A loop proline, preceded by two leucines, lay at the heart of the site that a nanobody was modelled to recognize on a bacterial cupin. Every structure and every effect on binding described here came from computation rather than measurement.

Target sequence: MFTKSNFRSYKSLLPGVKMRPLAFEEQSIMCEFELQKGSELPPHSHPYEQTGYLLSGRLNFRIDNEWVIAEPGDSWCIPSTIEHQVEVLEDAKVLEVFTPIRPDYLPDEKER

Starting nanobody: EVQLVESGGGLVQPGGSLRLSCAASGFTFTNGDIIGWVRRAPGKGEELVARLIASTGKTYYADSVKGRFTISADISKNTAYLQMNSLRVEDTAVYYCARAVYDRRRYPWKLIWGQGTLVTVSS

Predicted complex (target, then binder):
């Protein structure tokens, strides 16, 4: 599929954490995250491999017990089931792809 | 029915204080919760004002309110609070309480919003 910019609205996942699905078919889903400074994705894991790219802002990641600072242009791949957490240091925009597709991140039928 | 109900908004002079309340109905606040206060001023986007991670007690405050606002929760009253001191005209907004059910291994995390309470700071 092809998706125009701003075709779908953001939905809030946590206070200060918004996501909108961009593109998907059968195997993977690409999502855009809008993260406010001071928000956090607390320690969690899931059965999805997560590949990300930082478009703007600044993040402090904990992946597999190591903390790293992400800056614009940096990328990561977090294997399925690996615990991770993110602290948002500056207002950020992130591109992430999940494999296999996350059903909970699929858009409502109206926005498909 | 699961819902959050905000109260305690109103008109106050600059330098005054208000305490916003966020009462949970149809569920109980637990140590698995993340509680946030978000405000929307007229003609502006949403701002994360304060956030509490119940399991660790970890807090965040926006730079614009740091030192003036305090987020807390009282589990026995099933209520979260935002204490707002030294209020300024710039704090005028609709304030929304939000609660996410955080779990390390369960997804999605369910986010619930209140309907909002208006705070007007004016002479």

Numbering runs sequentially along each chain and follows no antibody scheme. The proline, target Pro15, was initially surrounded by binder Ile34, Leu48 and Leu111. The nanobody's CDR2 loop met the target's Lys37 to Glu40 stretch, while CDR3 extended along target Pro42 to Tyr48. Each round altered the best binder so far, called the parent.

## Round 1: Ala100Tyr

Ala100Tyr enlarged a CDR3 residue that only grazed target Leu14 and Pro15. The variant ranked level with the parent and was not kept. The tyrosine packed against both residues and target Pro42, but binder Ile34 lost Pro15 and two salt bridges disappeared, so gains and losses may have cancelled.

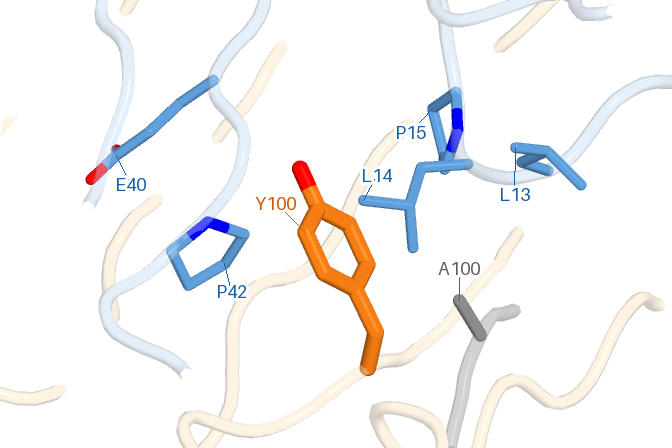
Ala100Tyr is shown near Leu14, Pro15 and Pro42, with the old side chain gray, the new one orange and target residues blue. Here and below, any dashes link polar atoms that lie close in one sampled model; a bond that most other predictions lack is treated as absent in the text.

## Round 2: Val101Thr + Leu111Phe

Val101Thr + Leu111Phe changed two CDR3 residues: the valine had no lasting target contact, whereas the leucine lay along target Ser12 to Pro15. The pair ranked higher and became the parent. Phe111 covered the same four residues, and Thr101 made no steady contact. A broader nonpolar face may have suited this strip, although neither substitution was tested alone.

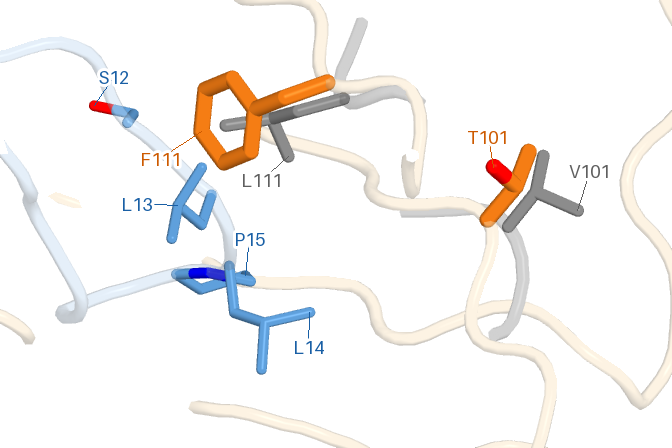
Val101Thr + Leu111Phe is shown with target Ser12 to Pro15.

## Round 3: Tyr102Arg

Tyr102Arg replaced a CDR3 ring that rested on target Pro42 and Pro43 and hydrogen-bonded to the Pro43 backbone. The design ranked far worse. Arginine kept the hydrogen bond but not the packing, and binder Arg104 lost its backbone pairing with target Ser45. The ring probably helped seat this part of the loop.

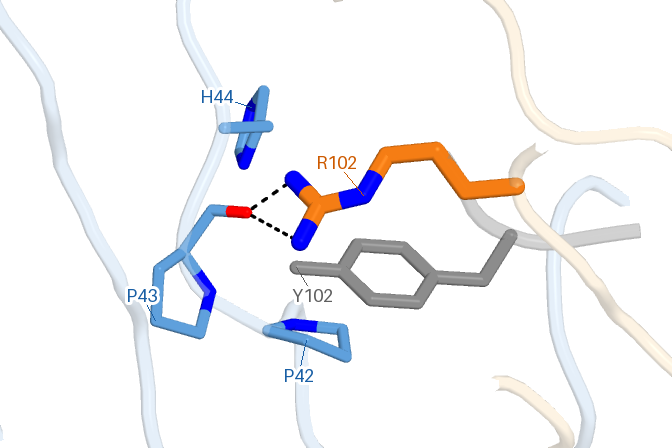
Tyr102Arg appears beside target Pro42, Pro43 and His44.

## Round 4: Phe111Glu

Phe111Glu put a carboxylate where the ring had covered target Ser12 to Pro15. It ranked far below the parent. Glutamate hydrogen-bonded to Ser12 and the Leu14 backbone but lost Pro15. The new bonds probably could not repay the cost of stripping water from a charge beside two leucines.

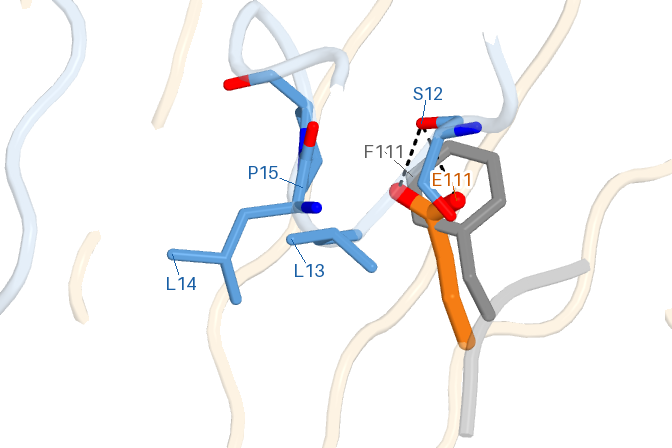
Phe111Glu is drawn against target Ser12 to Pro15.

## Round 5: Ile53Leu + Tyr102Asn

Ile53Leu + Tyr102Asn altered a CDR2 residue that brushed target Glu40 and Pro42, along with the tyrosine on target Pro42 and Pro43. The result ranked much lower. Leu53 remained marginal, Asn102 held no stable contact, and both binder salt bridges to Glu40 vanished. Loss of the ring was a plausible cause, though Leu53 may have contributed.

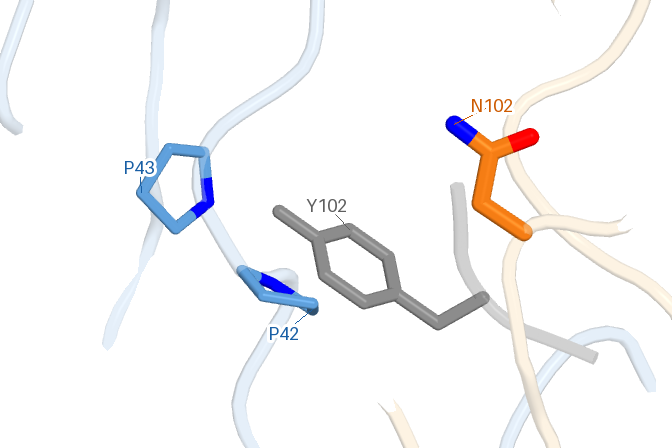
Tyr102Asn is shown with target Pro42 and Pro43.

## Round 6: Tyr102Glu + Phe111Ile

Tyr102Glu + Phe111Ile removed two rings, one from target Pro42 and Pro43, the other from target Ser12 to Pro15. This combination ranked worse. Ile111 still touched all four residues of its strip, but Glu102 scarcely reached the target and binder Arg104 again lost its backbone pairing. The contacts pointed to position 102 as the likelier cause.

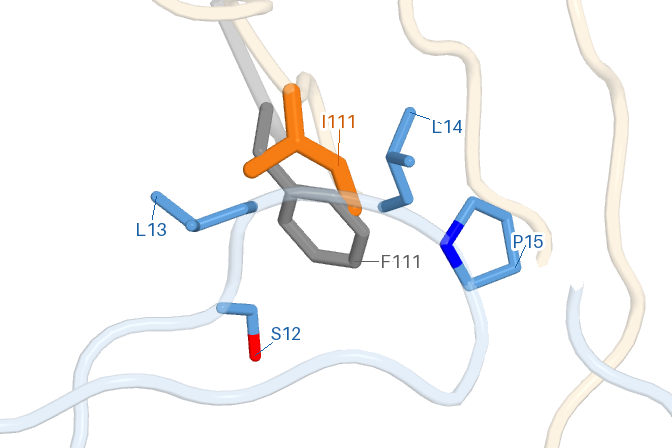
Phe111Ile appears alongside target Ser12 to Pro15.

## Round 7: Pro108Gln

Pro108Gln exchanged a CDR3 proline that leaned on target Asp104. The variant ranked better and was carried forward. Glutamine kept that contact while its neighbors shifted: binder Tyr107 gained a backbone hydrogen bond to target Arg102, and binder Tyr102 moved from the target prolines to His44 and the Ser45 backbone. Removing proline's backbone constraint may have let the loop settle more favorably.

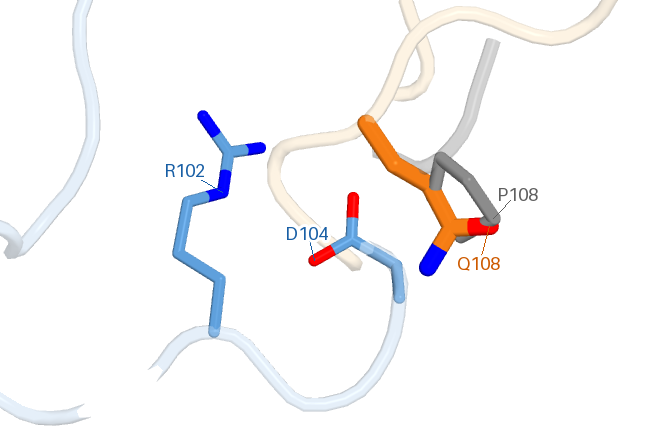
Pro108Gln is shown near target Arg102 and Asp104.

## Round 8: Phe111Tyr

Phe111Tyr added a hydroxyl to the ring lying on target Ser12 to Pro15. The design ranked lower. Its contacts were unchanged and offered no explanation, though a polar group may have been costly on this largely nonpolar strip.

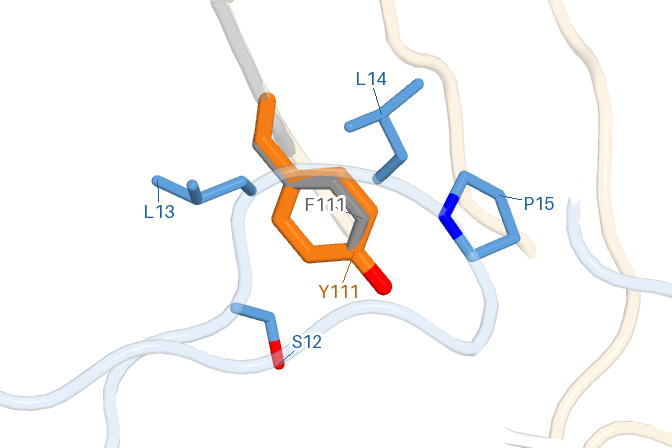
Phe111Tyr is drawn with target Ser12 to Pro15.

## Round 9: Gln108Arg

Gln108Arg placed a positive charge where glutamine touched target Asp104. It ranked about the same, and the parent stayed. Arginine packed there without forming a salt bridge, consistent with the earlier gain having come from removing proline.

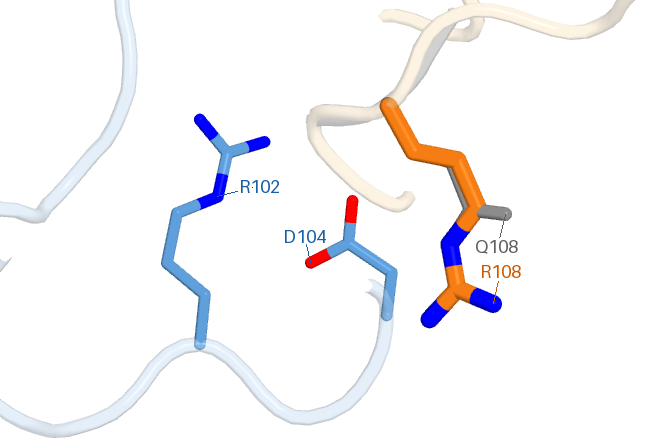
Gln108Arg appears beside target Arg102 and Asp104.

## Round 10: Arg51Asp + Ala98Phe

Arg51Asp + Ala98Phe reversed the charge of a CDR2 residue bonded to the target Gly38 backbone and enlarged a CDR3 alanine that just reached target Pro15. The pair ranked far worse, and no reliable binding arrangement was predicted. Repulsion from target Glu40 or crowding at Pro15 could have been responsible.

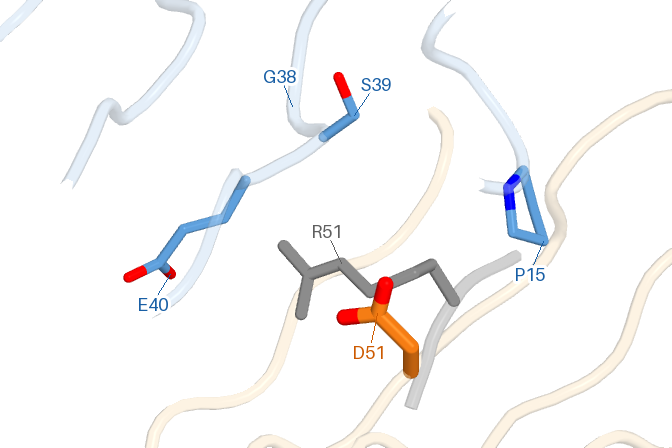
Arg51Asp is shown with target Pro15, Gly38, Ser39 and Glu40.

## Round 11: Ile34Phe + Phe111Thr

Ile34Phe + Phe111Thr changed the CDR1 residue touching target Leu14, Pro15 and Pro42, together with the ring on target Ser12 to Pro15. The variant ranked below the parent. Phe34 met Pro15 and Glu40 but lost Leu14 and Pro42, while Thr111 offered only a hydrogen bond to the Leu13 backbone. Thinner nonpolar cover of Leu14 was a likely cost.

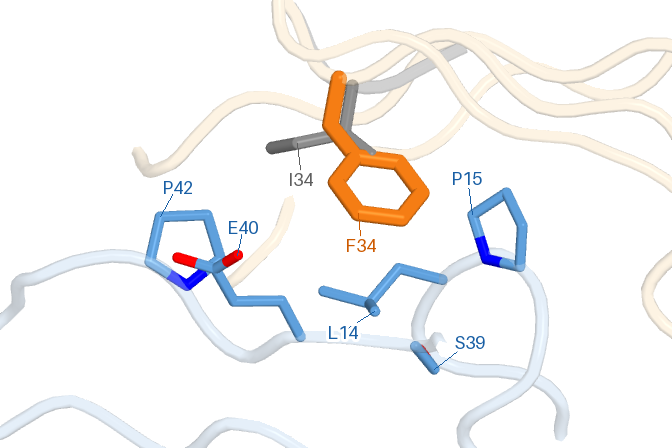
Ile34Phe is drawn among target Leu14, Pro15, Glu40 and Pro42.

## Round 12: Phe111Ile

Phe111Ile, now alone, replaced the ring spanning target Ser12 to Pro15. The ranking was essentially unchanged, so phenylalanine remained. Isoleucine lost Pro15 but covered the other three residues, suggesting that nonpolar packing mattered more than aromaticity. This also strengthened the case against Tyr102Glu in round 6.

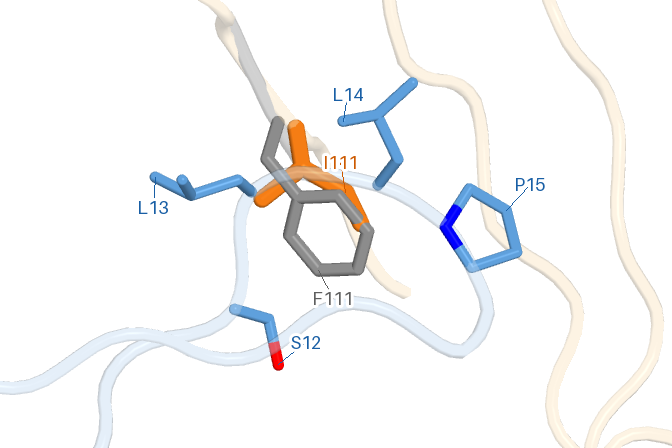
Phe111Ile is shown against target Ser12 to Pro15.

## Round 13: Ala100Ile

Ala100Ile introduced a branched side chain where alanine rested on target Leu14. It ranked much worse. Isoleucine reached Pro15 as well, but binder Ile34 lost that proline, and binder Ile53 and Lys58 lost target Glu40. Because the larger tyrosine had been tolerated in an earlier parent, branching near the backbone seemed a likelier problem than size.

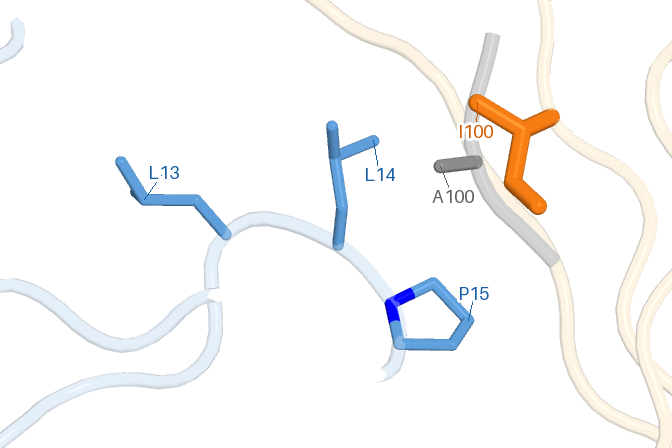
Ala100Ile appears with target Leu13, Leu14 and Pro15.

## Round 14: Ile34Phe + Phe111Gln

Ile34Phe + Phe111Gln replaced two residues that shared target Leu14 and Pro15. Together they ranked lower. Phe34 retained only Pro15, while Gln111 hydrogen-bonded to target Ser12 and touched Leu14 but gave up Leu13 and Pro15. Polar bonds again appeared a poor exchange for packing, although the two effects could not be separated.

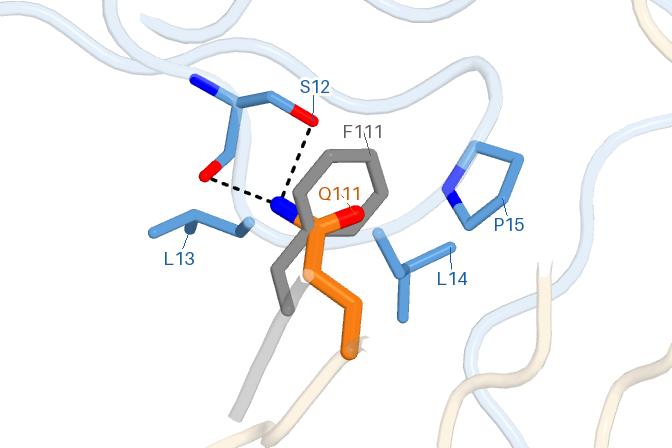
Phe111Gln is drawn beside target Ser12 to Pro15.

## Round 15: Ala98Ile + Tyr102Ser

Ala98Ile + Tyr102Ser enlarged the alanine skimming target Pro15 and shortened the tyrosine engaging target His44 and the Ser45 backbone. This design ranked far lower. Ile98 packed against Pro15, but Ser102 found no steady partner. The loss resembled the other replacements of Tyr102, without clearing Ile98 of a share.

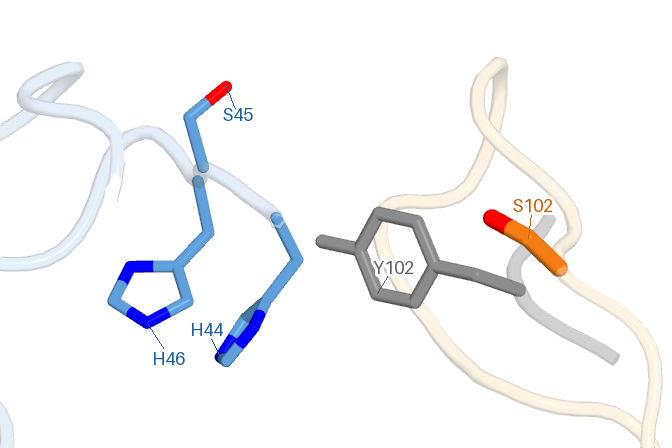
Tyr102Ser is shown near target His44, Ser45 and His46.

## Round 16: Ile34Val + Ala100Ser

Ile34Val + Ala100Ser trimmed the residue on target Leu14, Pro15 and Pro42 and added a hydroxyl to the alanine on Leu14. The pair ranked higher and became the parent. Val34 preserved all three contacts, Ser100 kept Leu14 while hydrogen-bonding to the target Leu13 backbone, and binder Ala98 settled onto Pro15. A polar bond gained without sacrificing packing may have helped, though the credit belonged to the pair.

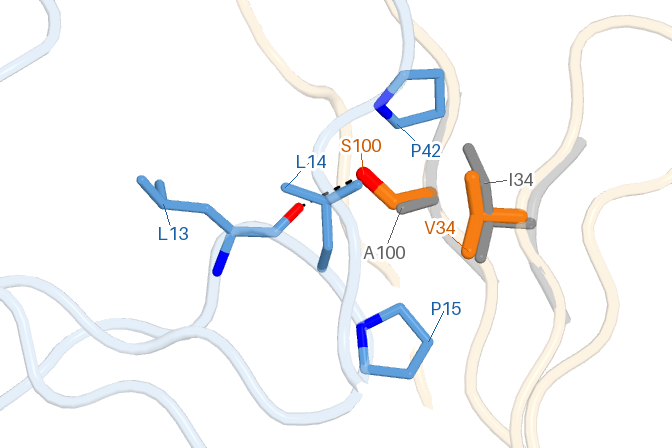
Ile34Val + Ala100Ser appears with target Leu13, Leu14, Pro15 and Pro42.

## Round 17: Arg51Tyr + Ser100Gln

Arg51Tyr + Ser100Gln replaced the arginine linked to target Gly38 and Glu40 and the serine contacting target Leu13 and Leu14. The variant ranked far worse, and its placement on the target was too uncertain to interpret. A lost salt bridge or a poorly accommodated glutamine might have contributed.

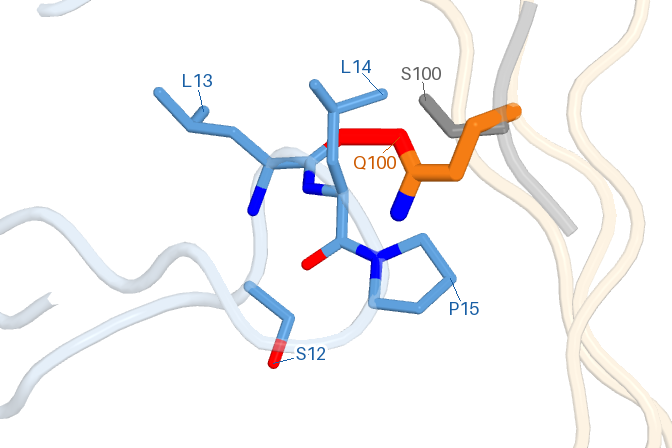
Ser100Gln is shown with target Ser12 to Pro15.

## The resulting design

The best design came from round 16 and ranked far above the start, with a confidently predicted interface. It carried Ile34Val + Ala100Ser + Val101Thr + Pro108Gln + Leu111Phe.

Final nanobody: EVQLVESGGGLVQPGGSLRLSCAASGFTFTNGDVIGWVRRAPGKGEELVARLIASTGKTYYADSVKGRFTISADISKNTAYLQMNSLRVEDTAVYYCARSTYDRRRYQWKFIWGQGTLVTVSS

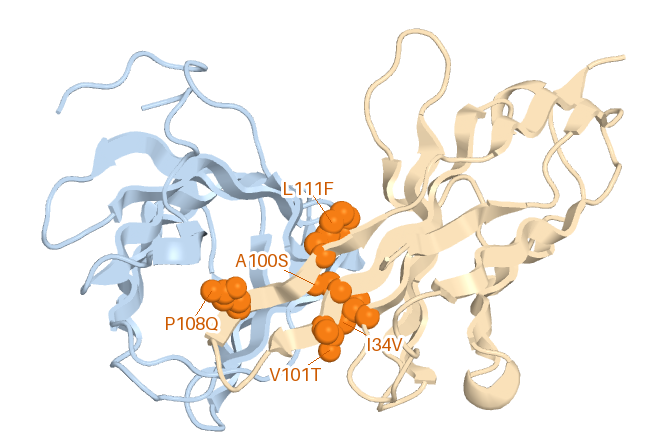
The final complex is shown with the target pale blue, the binder pale orange and the side chains that differ from the start as orange spheres.

The predictions favored close, mostly nonpolar packing around target Leu13, Leu14 and Pro15. On the binder, this meant valine or isoleucine at 34, alanine at 98, serine or alanine at 100, and phenylalanine or isoleucine at 111, supported by Leu48 and Trp109, which were never varied. They also favored Tyr102 against target His44 and Ser45, and glutamine or arginine over proline at 108. Binder Arg51, Lys58 and Asp63 supplied charges complementary to target Glu40, Glu87 and Lys37.

The predictions disfavored polar or charged side chains at 111, isoleucine at 100 and every tested replacement of Tyr102. Designs that lost Arg51 or added bulk at 34 or 98 also ranked lower, although those substitutions were only tested alongside others.